# Swaps in a nanobody designed against a helix-turn-helix transcriptional regulator

Target, a helix-turn-helix transcriptional regulator: MPIIVDIDVMLAKRKMPVGVLAEKVGITPANLAVLKNGRAKAVRFTTLEALCEVLECQPGDLLRWESADRSHTATPSAGGPHPAVPSTQPTPLES

Starting nanobody, numbered sequentially along the chain: QVQLQESGGGLVMTGGSLRLSCAVSGRTSSLVIVAWFRQAPGKEREFVSGMNIAIGSTYSADSVKDRFTISRDKTKNTVYLQMNSLKPEDTAVYYCAARVPGLGPDRRRDSDYLYWGQGTQVTVSS

The two are predicted to dock like this:
């Protein structure tokens, strides 16, 4: 089920050109286009933080999940166990 | 490189007004916030007021939000702090500072500001 990216909504609310956003966030215009058009497979938390700071929004304003199945249960998505990732080493941010 | 230059400080009587200016030059395209901090003698530097220069929103410390107004002249790339109803406790060196994105949500933390001006003295006398 796809994650929907609402960066274009925020750009419109802020009347901000996409090139200005890319420059302020420190990513290429091509990478921003991949992200805002919903084609990115991942986003770094540092990029997400910069987007939120520049646009003055929350991550939930930029990303949402919509189920393809409209038959919703009243039960919220069960808090499945957090995956027990075996690595305890800090992962350095890629520079 | 980014350079910040403050001006407009001076001596003023209690109840008076001053307008500080911060001229911002250099590679300003990466900046997201320009803010004013102040430091009184013997005290830690504290946040006064700031502006997200990409969208124009403003933030002020509770102690000044009714009296100080931050604004910007985009044509001169200058940020202003209009200080009204000044009190002796407003006496301090006032600094202009600028930050880039990605340093966290606390816009008031001085250690997250990369660029600083030299400061301008404001003295409010009785």
């Amino acid at each position: 089920m796809p994650i929907i990216v609402d960066i274009d909504v925020m750009l419109a609310k802020r009347k901000m050109p996409v090139g200005v956003l890319a420059e302020k966030v420190g990513i290429t215009p091509a990478n921003l286009a991949v992200l805002k058009n919903g084609r990115a497979k991942a986003v770094r938390f540092t990029t997400l933080e910069a987007l939120c700071e520049v646009l003055e929004c929350q991550p939930g304003d930029l990303l949402r999940w919509e189920s393809a199945d409209r038959s919703h249960t009243a039960t919220p998505s069960a808090g499945g166990p957090h995956p027990a990732v075996p690595s305890t080493q800090p992962t350095p941010l890629e520079s | 490189q980014v350079q910040l230059q403050e001006s407009g400080g001076g001596l003023v009587m209690t109840g008076g007004s001053l307008r500080l200016s911060c001229a911002v030059s250099g590679r300003t395209s990466s900046l997201v916030i320009v803010a004013w901090f102040r430091q009184a003698p013997g005290k830690e530097r504290e946040f006064v007021s700031g502006m997200n220069i990409a969208i124009g929103s403003t933030y002020s410390a509770d102690s000044v939000k009714d009296r100080f107004t931050i604004s910007r002249d985009k044509t001169k790339n200058t940020v202003y702090l209009q200080m009204n109803s000044l009190k002796p406790e407003d006496t301090a060196v006032y600094y202009c500072a600028a930050r880039v994105p990605g340093l966290g949500p606390d816009r008031r933390r001085d250690s997250d500001y990369l660029y600083w001006g030299q400061g301008t003295q404001v003295t409010v006398s009785s």

All structures and outcomes here came from a prediction model, and real binding may differ.

## 1. Mutant at positions 29 and 101

The p.Ser29Ala/p.Pro101Val mutant came out behind the starting design, the initial baseline, in the prediction. Ser29 in CDR1 had hydrogen-bonded to target Glu23 and, through the backbone, Lys24. Pro101 in CDR3 had rested against target Lys24, Ala50 and Val54. The swaps removed a hydroxyl and a rigid ring, but the mutant could not be placed reliably, so its contacts were unknown.

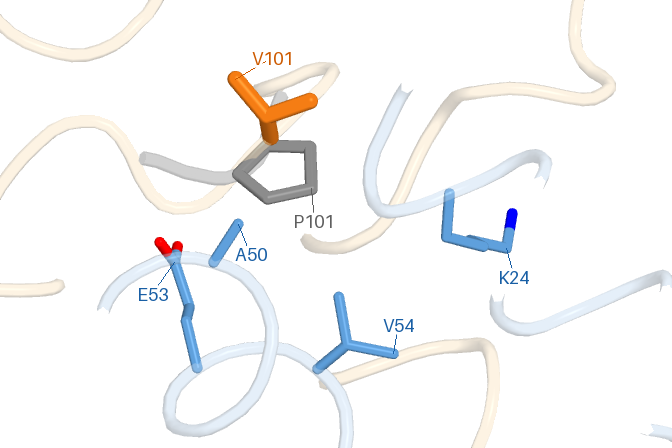
p.Pro101Val overlaid on the baseline pose near target Lys24, Ala50 and Val54, with the old side chain gray, the new one orange and target residues blue. Only one of the repeated predictions is pictured each time, with dashes for its possible hydrogen bonds; the text counts only contacts that most of the models share.

## 2. Mutant at positions 57, 101 and 102

Next, p.Ser57Thr/p.Pro101Ser/p.Gly102Phe was predicted to bind worse. Ser57 in CDR2 had hydrogen-bonded to target Glu56, and Gly102 had made a backbone hydrogen bond to target Glu53. The new pose was uncertain. Threonine kept a hydroxyl, but polar serine and bulky phenylalanine may have suited CDR3 poorly.

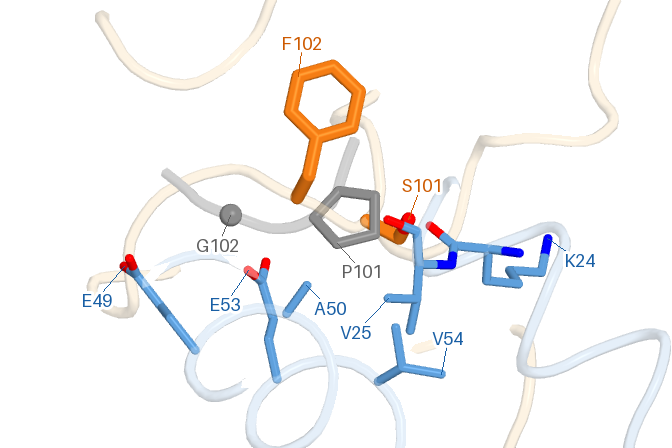
p.Gly102Phe and p.Pro101Ser overlaid on the baseline pose near target Ala50, Glu53 and Val54.

## 3. Mutant at positions 55 and 99

By the score, p.Ile55Leu/p.Arg99Tyr was inferior. Ile55 in CDR2 had leaned on target Arg14 and Glu56, while Arg99 in CDR3 had formed a salt bridge with target Glu53. No dependable pose emerged. Losing the positive charge was a plausible cause, although leucine's different branching could also have mattered.

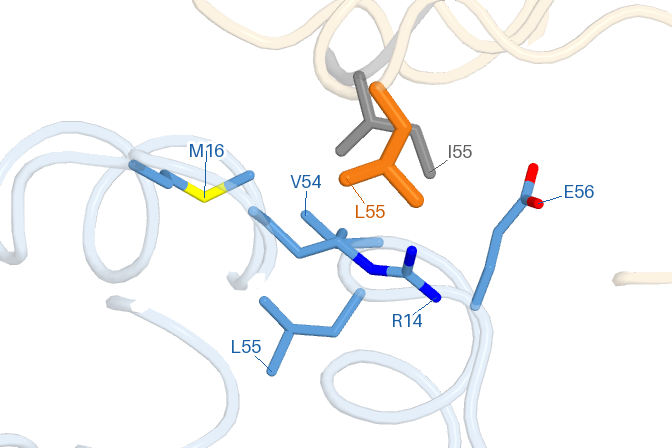
p.Ile55Leu overlaid on the baseline pose near target Arg14 and Glu56.

## 4. Mutant at positions 57 and 101

The p.Ser57Arg/p.Pro101Val pair was expected to hurt. It replaced the hydroxyl bonded to target Glu56 and the ring touching target Lys24, Ala50 and Val54. Arginine could in principle pair with glutamate, but the model did not settle on a placement, and the old contacts did not explain the loss.

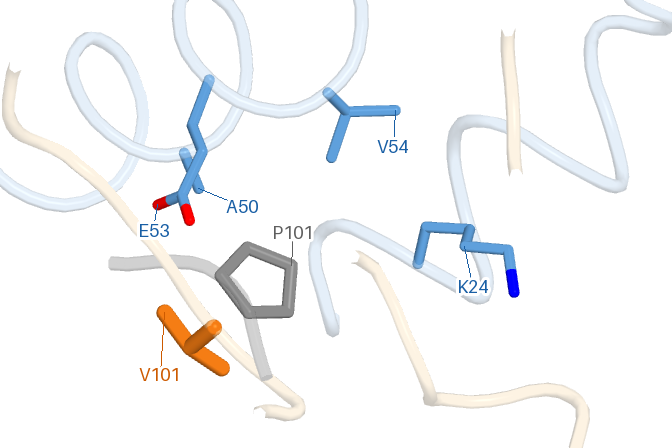
p.Pro101Val overlaid on the baseline pose near target Lys24, Ala50 and Val54.

## 5. Mutant at positions 31 and 104

Together, p.Leu31Ile/p.Gly104Tyr were predicted to weaken binding. Both positions had made backbone hydrogen bonds, Leu31 in CDR1 to target Lys24 and Gly104 in CDR3 to target Glu49. The mutant's pose was unresolved. Such bonds depend on loop shape, which branching near the backbone or replacing a flexible glycine may have altered.

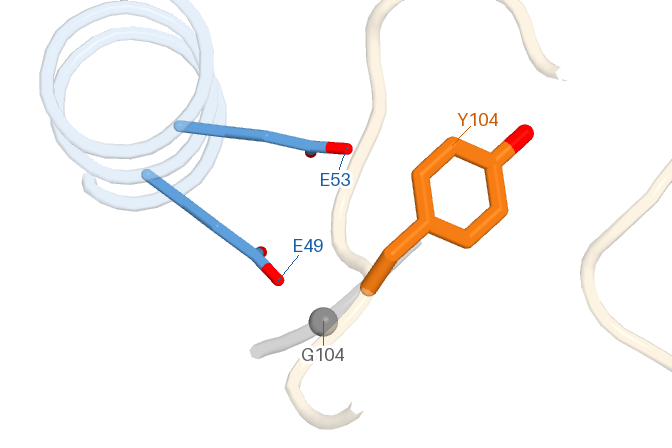
p.Gly104Tyr overlaid on the baseline pose near target Glu49 and Glu53.

## 6. Mutant at positions 57 and 104

The prediction put p.Ser57Arg/p.Gly104Arg behind the baseline. Ser57 and Gly104 had hydrogen-bonded to target Glu56 and Glu49, so both arginines replaced residues beside acids. Even so, no trustworthy complex resulted. Complementary charge apparently was not enough, perhaps because the long side chains fitted poorly.

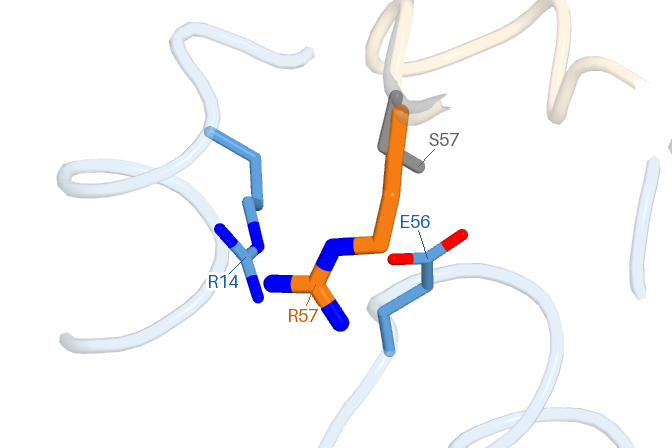
p.Ser57Arg overlaid on the baseline pose near target Arg14 and Glu56.

## 7. Mutant at positions 33 and 99

With p.Ile33Thr/p.Arg99Gln, the nanobody was predicted to bind worse. Ile33 in CDR1 had only grazed target Glu53, the salt-bridge partner of Arg99. The new placement was unreliable. Glutamine, like tyrosine before it, lacked the charge for that bridge, though neither swap was tested alone.

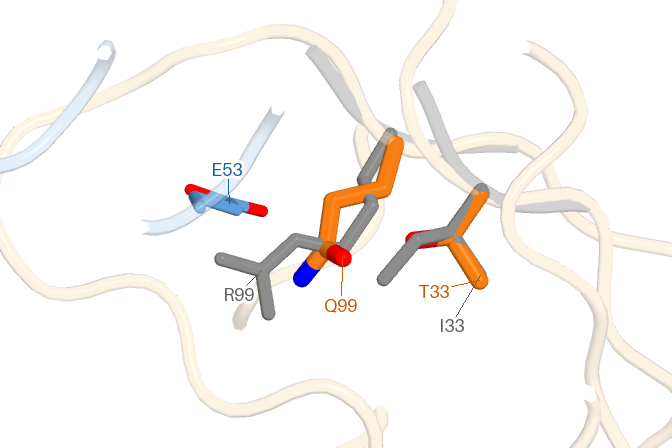
p.Arg99Gln and p.Ile33Thr overlaid on the baseline pose near target Glu53.

## 8. Mutant at positions 29 and 101

The p.Ser29Tyr/p.Pro101Gln mutant was inferior by the score. A large ring replaced the serine beside target Glu23 and Lys24, and a polar amide replaced the proline against target Ala50 and Val54. With the pose in doubt, crowding and poorer hydrophobic contact were only possible explanations.

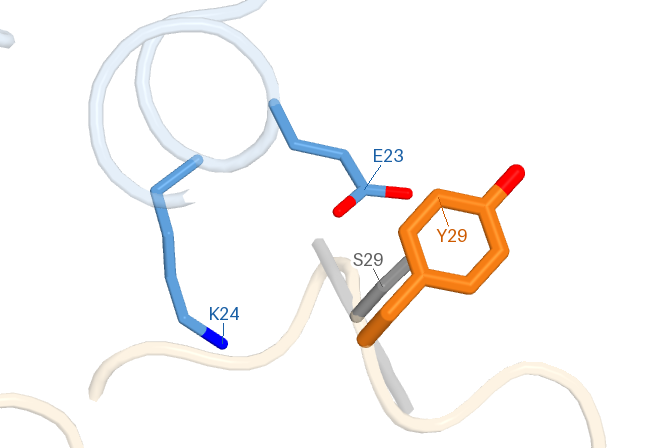
p.Ser29Tyr overlaid on the baseline pose near target Glu23 and Lys24.

## 9. Mutant at positions 54, 102 and 104

The combination p.Ala54Gly/p.Gly102Arg/p.Gly104Ile was expected to hurt. Binder Ala54 in CDR2 had brushed target Met16, Lys24 and Val54, and the glycines had made backbone hydrogen bonds to target Glu53 and Glu49. No clear binding mode emerged. Replacing both glycines may have restricted the shapes open to CDR3.

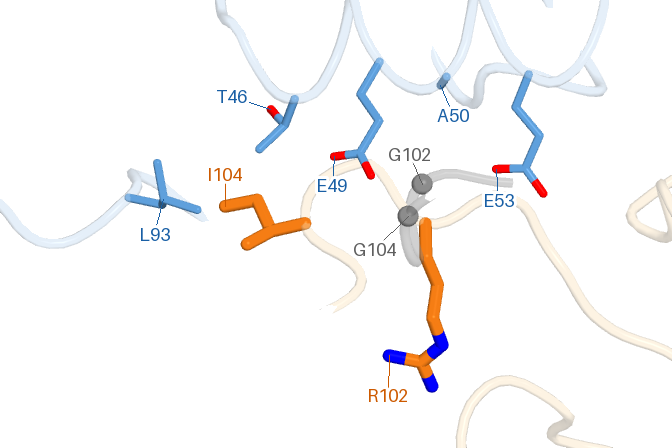
p.Gly102Arg and p.Gly104Ile overlaid on the baseline pose near target Glu49, Ala50 and Glu53.

## 10. Mutant at positions 55, 57 and 101

The p.Ile55Val/p.Ser57Lys/p.Pro101Val mutant came out ahead in the prediction and became the baseline. Val55 kept isoleucine's contacts with target Arg14 and Glu56. Lys57 lay against target Glu56 in place of serine's hydrogen bond, bringing a positive charge near the acid. Val101 touched target Val25, Ala50 and Glu53, a shift from proline's Lys24, Ala50 and Val54, and binder Val32 gained contact with target Lys24.

Charge pairing and compact hydrophobic packing may both have helped, but no swap was isolated. Val101 had also appeared in two losing mutants, so its partners mattered.

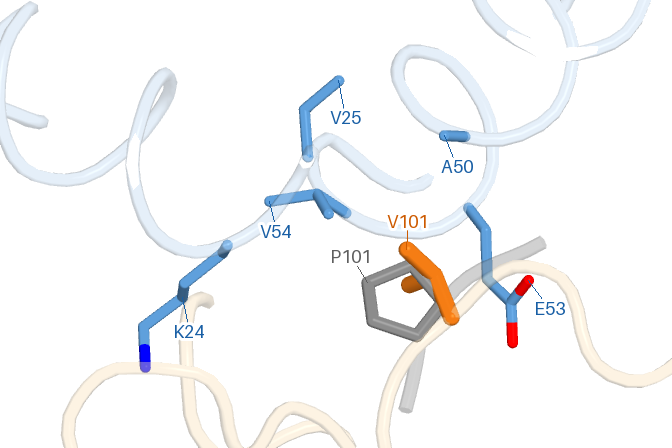
p.Pro101Val with target Lys24, Val25, Ala50, Glu53 and Val54.

## 11. Mutant at positions 29 and 55

Against this baseline, p.Ser29Arg/p.Val55Tyr was predicted to bind far worse. Ser29 had retained its backbone hydrogen bond to target Lys24, and Val55 had sat against target Arg14 and Glu56. The model could not position the mutant with confidence. Either larger side chain may have crowded its site.

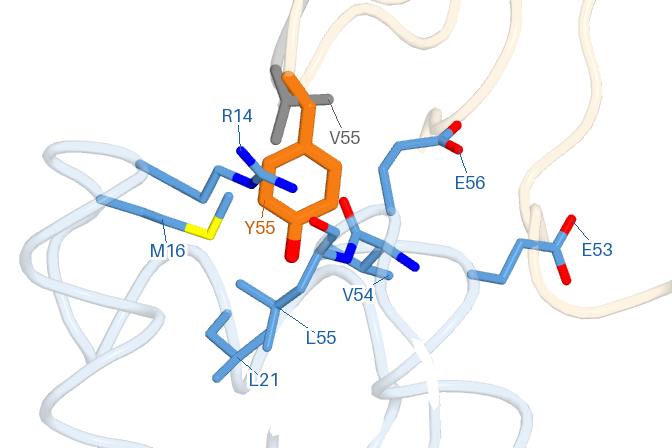
p.Val55Tyr overlaid on the baseline pose near target Arg14, Met16 and Glu56.

## 12. Mutant at positions 33 and 104

The p.Ile33Thr/p.Gly104Leu mutant fell far behind in the prediction. Ile33 had only skimmed target Glu53, and Gly104 had no consistent target contact in this baseline, so contacts did not explain the drop. The pose became uncertain, possibly because these residues supported the nanobody's own loop structure.

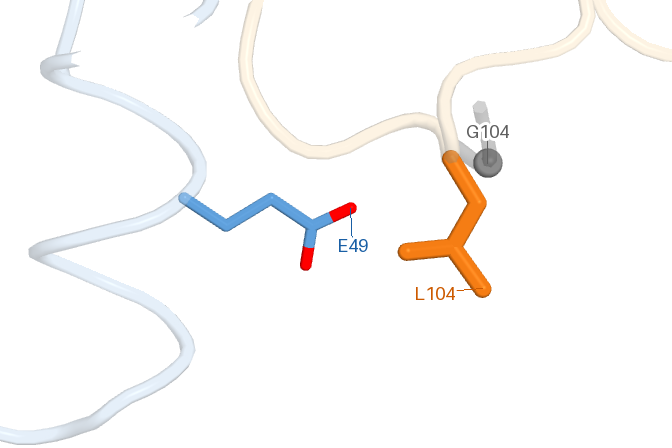
p.Gly104Leu overlaid on the baseline pose near target Glu49.

## 13. Mutant at positions 29 and 103

By the score, p.Ser29Ala/p.Leu103His was superior, and both swaps were carried forward. Ala29 preserved the backbone hydrogen bond to target Lys24 and added contact with Glu23. In CDR3, Leu103 had made no lasting contact, whereas His103 lightly touched target Glu49, and neighboring Gly104 regained its backbone bond to that acid.

A methyl group seemed sufficient at 29, and polar histidine may have suited the acidic surroundings, but their contributions could not be separated. Ala29 and Val101 had lost together in mutant 1, showing that the background mattered.

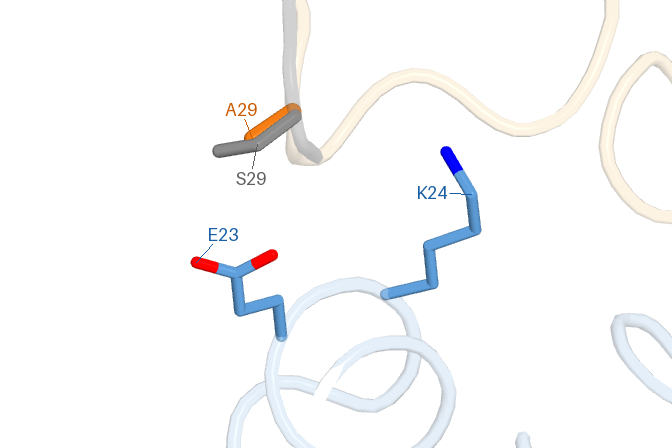
p.Ser29Ala beside target Glu23 and Lys24.

## 14. Mutant at positions 28 and 29

In CDR1, p.Thr28Leu/p.Ala29Leu was predicted to weaken binding. Leu28 grazed target Lys24 as threonine had, and Leu29 kept alanine's contact with target Glu23 and backbone bond to Lys24. These unchanged contacts did not explain the loss, though the added hydrophobic bulk found no new partners on this charged surface.

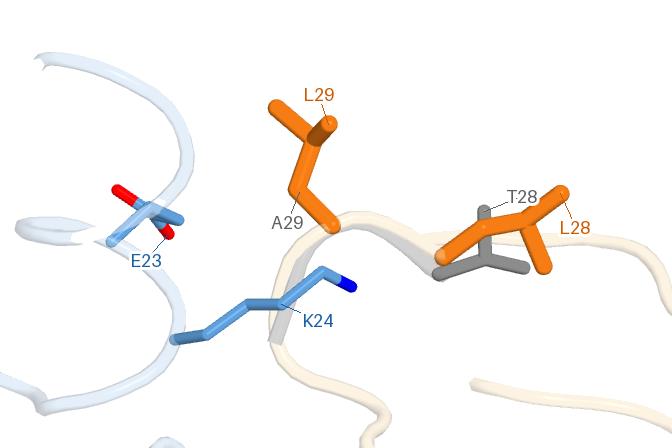
p.Ala29Leu and p.Thr28Leu near target Glu23 and Lys24, with the old binder overlaid on the new pose.

## 15. Mutant at positions 52, 57 and 101

The p.Asn52Tyr/p.Lys57Tyr/p.Val101Asn mutant was expected to hurt greatly. Asn52 in CDR2 had hydrogen-bonded to target Glu56 and the backbone of target Glu53 and Val54. Lys57 by now formed a salt bridge with Glu56, and Val101 rested on target Ala50 and Glu53. No reliable pose remained. An amide, a charge and a hydrophobic contact were replaced at once, and any could have been responsible.

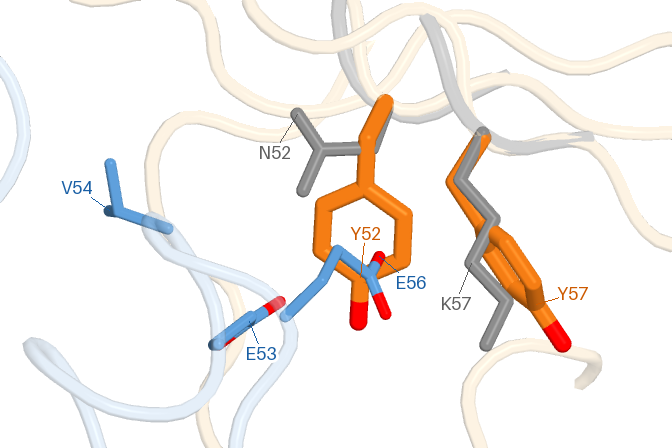
p.Asn52Tyr and p.Lys57Tyr overlaid on the baseline pose near target Glu53, Val54 and Glu56.

## 16. Mutant at positions 31 and 104

Binding was predicted to be much worse with p.Leu31Gly/p.Gly104His. Leu31 and Gly104 had made backbone hydrogen bonds to target Lys24 and Glu49, and the new placement was unclear. The backbone atoms remained, so altered loop shape was a possible cause. Every mutant replacing Gly104 had lost, always alongside other swaps.

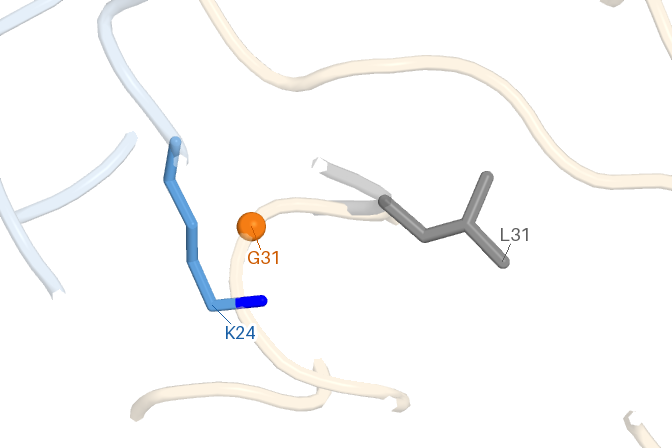
p.Leu31Gly overlaid on the baseline pose near target Lys24.

## 17. Mutant at positions 30, 52 and 54

The p.Ser30Tyr/p.Asn52Thr/p.Ala54Met mutant was far inferior by the score. Ser30 in CDR1 had brushed target Glu23 and Lys24, binder Ala54 had pressed against Lys24, and Asn52 had bonded to target Glu53, Val54 and Glu56. The pose could not be trusted. Threonine probably could not reproduce the amide's hydrogen bonds, and the larger residues may have lacked room.

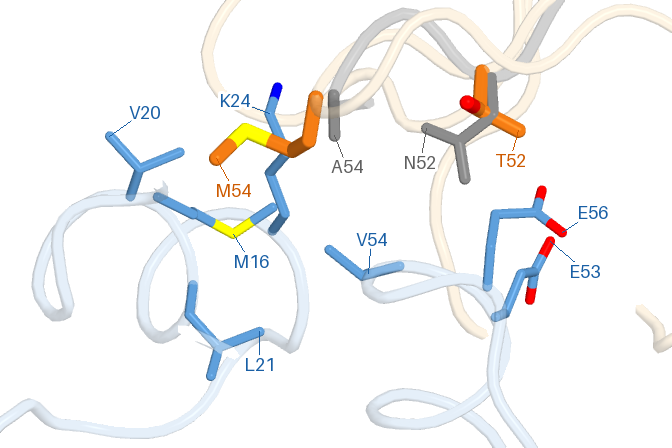
p.Ala54Met and p.Asn52Thr overlaid on the baseline pose near target Met16, Lys24, Val54 and Glu56.

## 18. Mutant at positions 112 and 114

The CDR3 pair p.Asp112Ala/p.Leu114Asp was expected to help and entered the baseline. Neither position consistently touched the target before or after, and the backbone bonds from Gly102 and Gly104 to target Glu53 and Glu49 disappeared. Contacts therefore did not explain the gain. Relocating the negative charge may have changed how the loop sat.

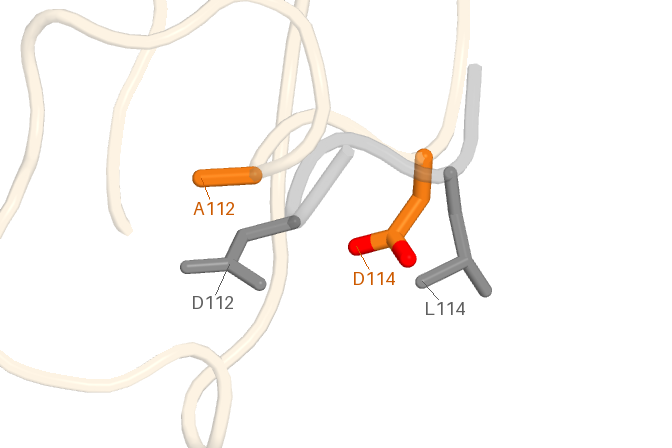
p.Asp112Ala and p.Leu114Asp, with no target residue close enough to be drawn.

## 19. Mutant at positions 28 and 54

The prediction placed p.Thr28Gln/p.Ala54Met far behind. Thr28 had made only glancing contact with target Lys24, while binder Ala54 had sat against it. The mutant had no well-defined placement. Both Met54 mutants lost heavily, suggesting limited room there, though neither isolated that swap.

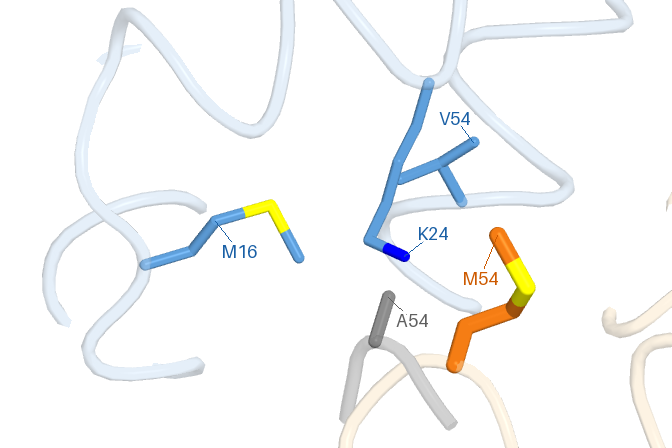
p.Ala54Met near target Met16, Lys24 and Val54.

## The resulting design

Mutant 18 was the overall best, carrying p.Ser29Ala/p.Ile55Val/p.Ser57Lys/p.Pro101Val/p.Leu103His/p.Asp112Ala/p.Leu114Asp. It was predicted to bind far better than the start, with moderate confidence in its interface.

Final sequence: QVQLQESGGGLVMTGGSLRLSCAVSGRTASLVIVAWFRQAPGKEREFVSGMNIAVGKTYSADSVKDRFTISRDKTKNTVYLQMNSLKPEDTAVYYCAARVVGHGPDRRRDSAYDYWGQGTQVTVSS

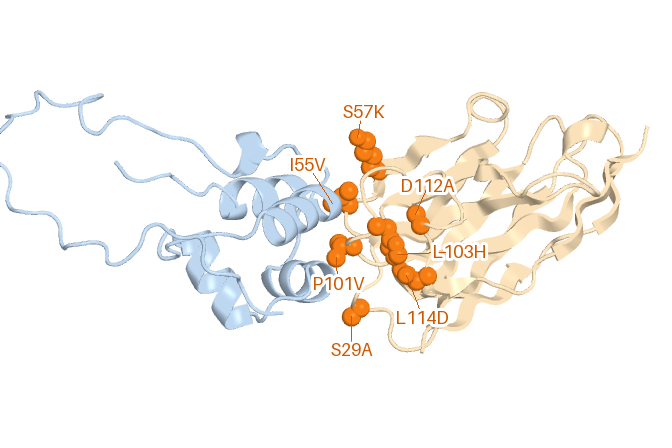
The final complex, with the target pale blue, the binder pale orange and side chains differing from the start as orange spheres.

## What this target wants from a binder

The predictions favored positive charges and hydrogen bonds at the target's Glu53 and Glu56. Binder Arg99 paired with Glu53, Lys57 and Arg107 paired with Glu56, and the Asn52 amide bonded to Glu56 and the nearby target backbone.

Around these, they favored compact hydrophobic side chains: Ala29 against target Glu23, Val32 against target Val54, Ala54 against target Lys24, Val55 against target Arg14, Leu55 and Glu56, and Val101 against target Ala50 and Glu53. Ala29 and Leu31 also held target Lys24 through backbone hydrogen bonds.

They disfavored mutants that added bulk at binder positions 29, 54 or 55, replaced Asn52 or Arg99, made position 101 polar, or replaced Gly102 or Gly104. Simply adding arginine near an acid did not help. Because every mutant combined swaps, these preferences were inferences best applied with the rest of the design in mind.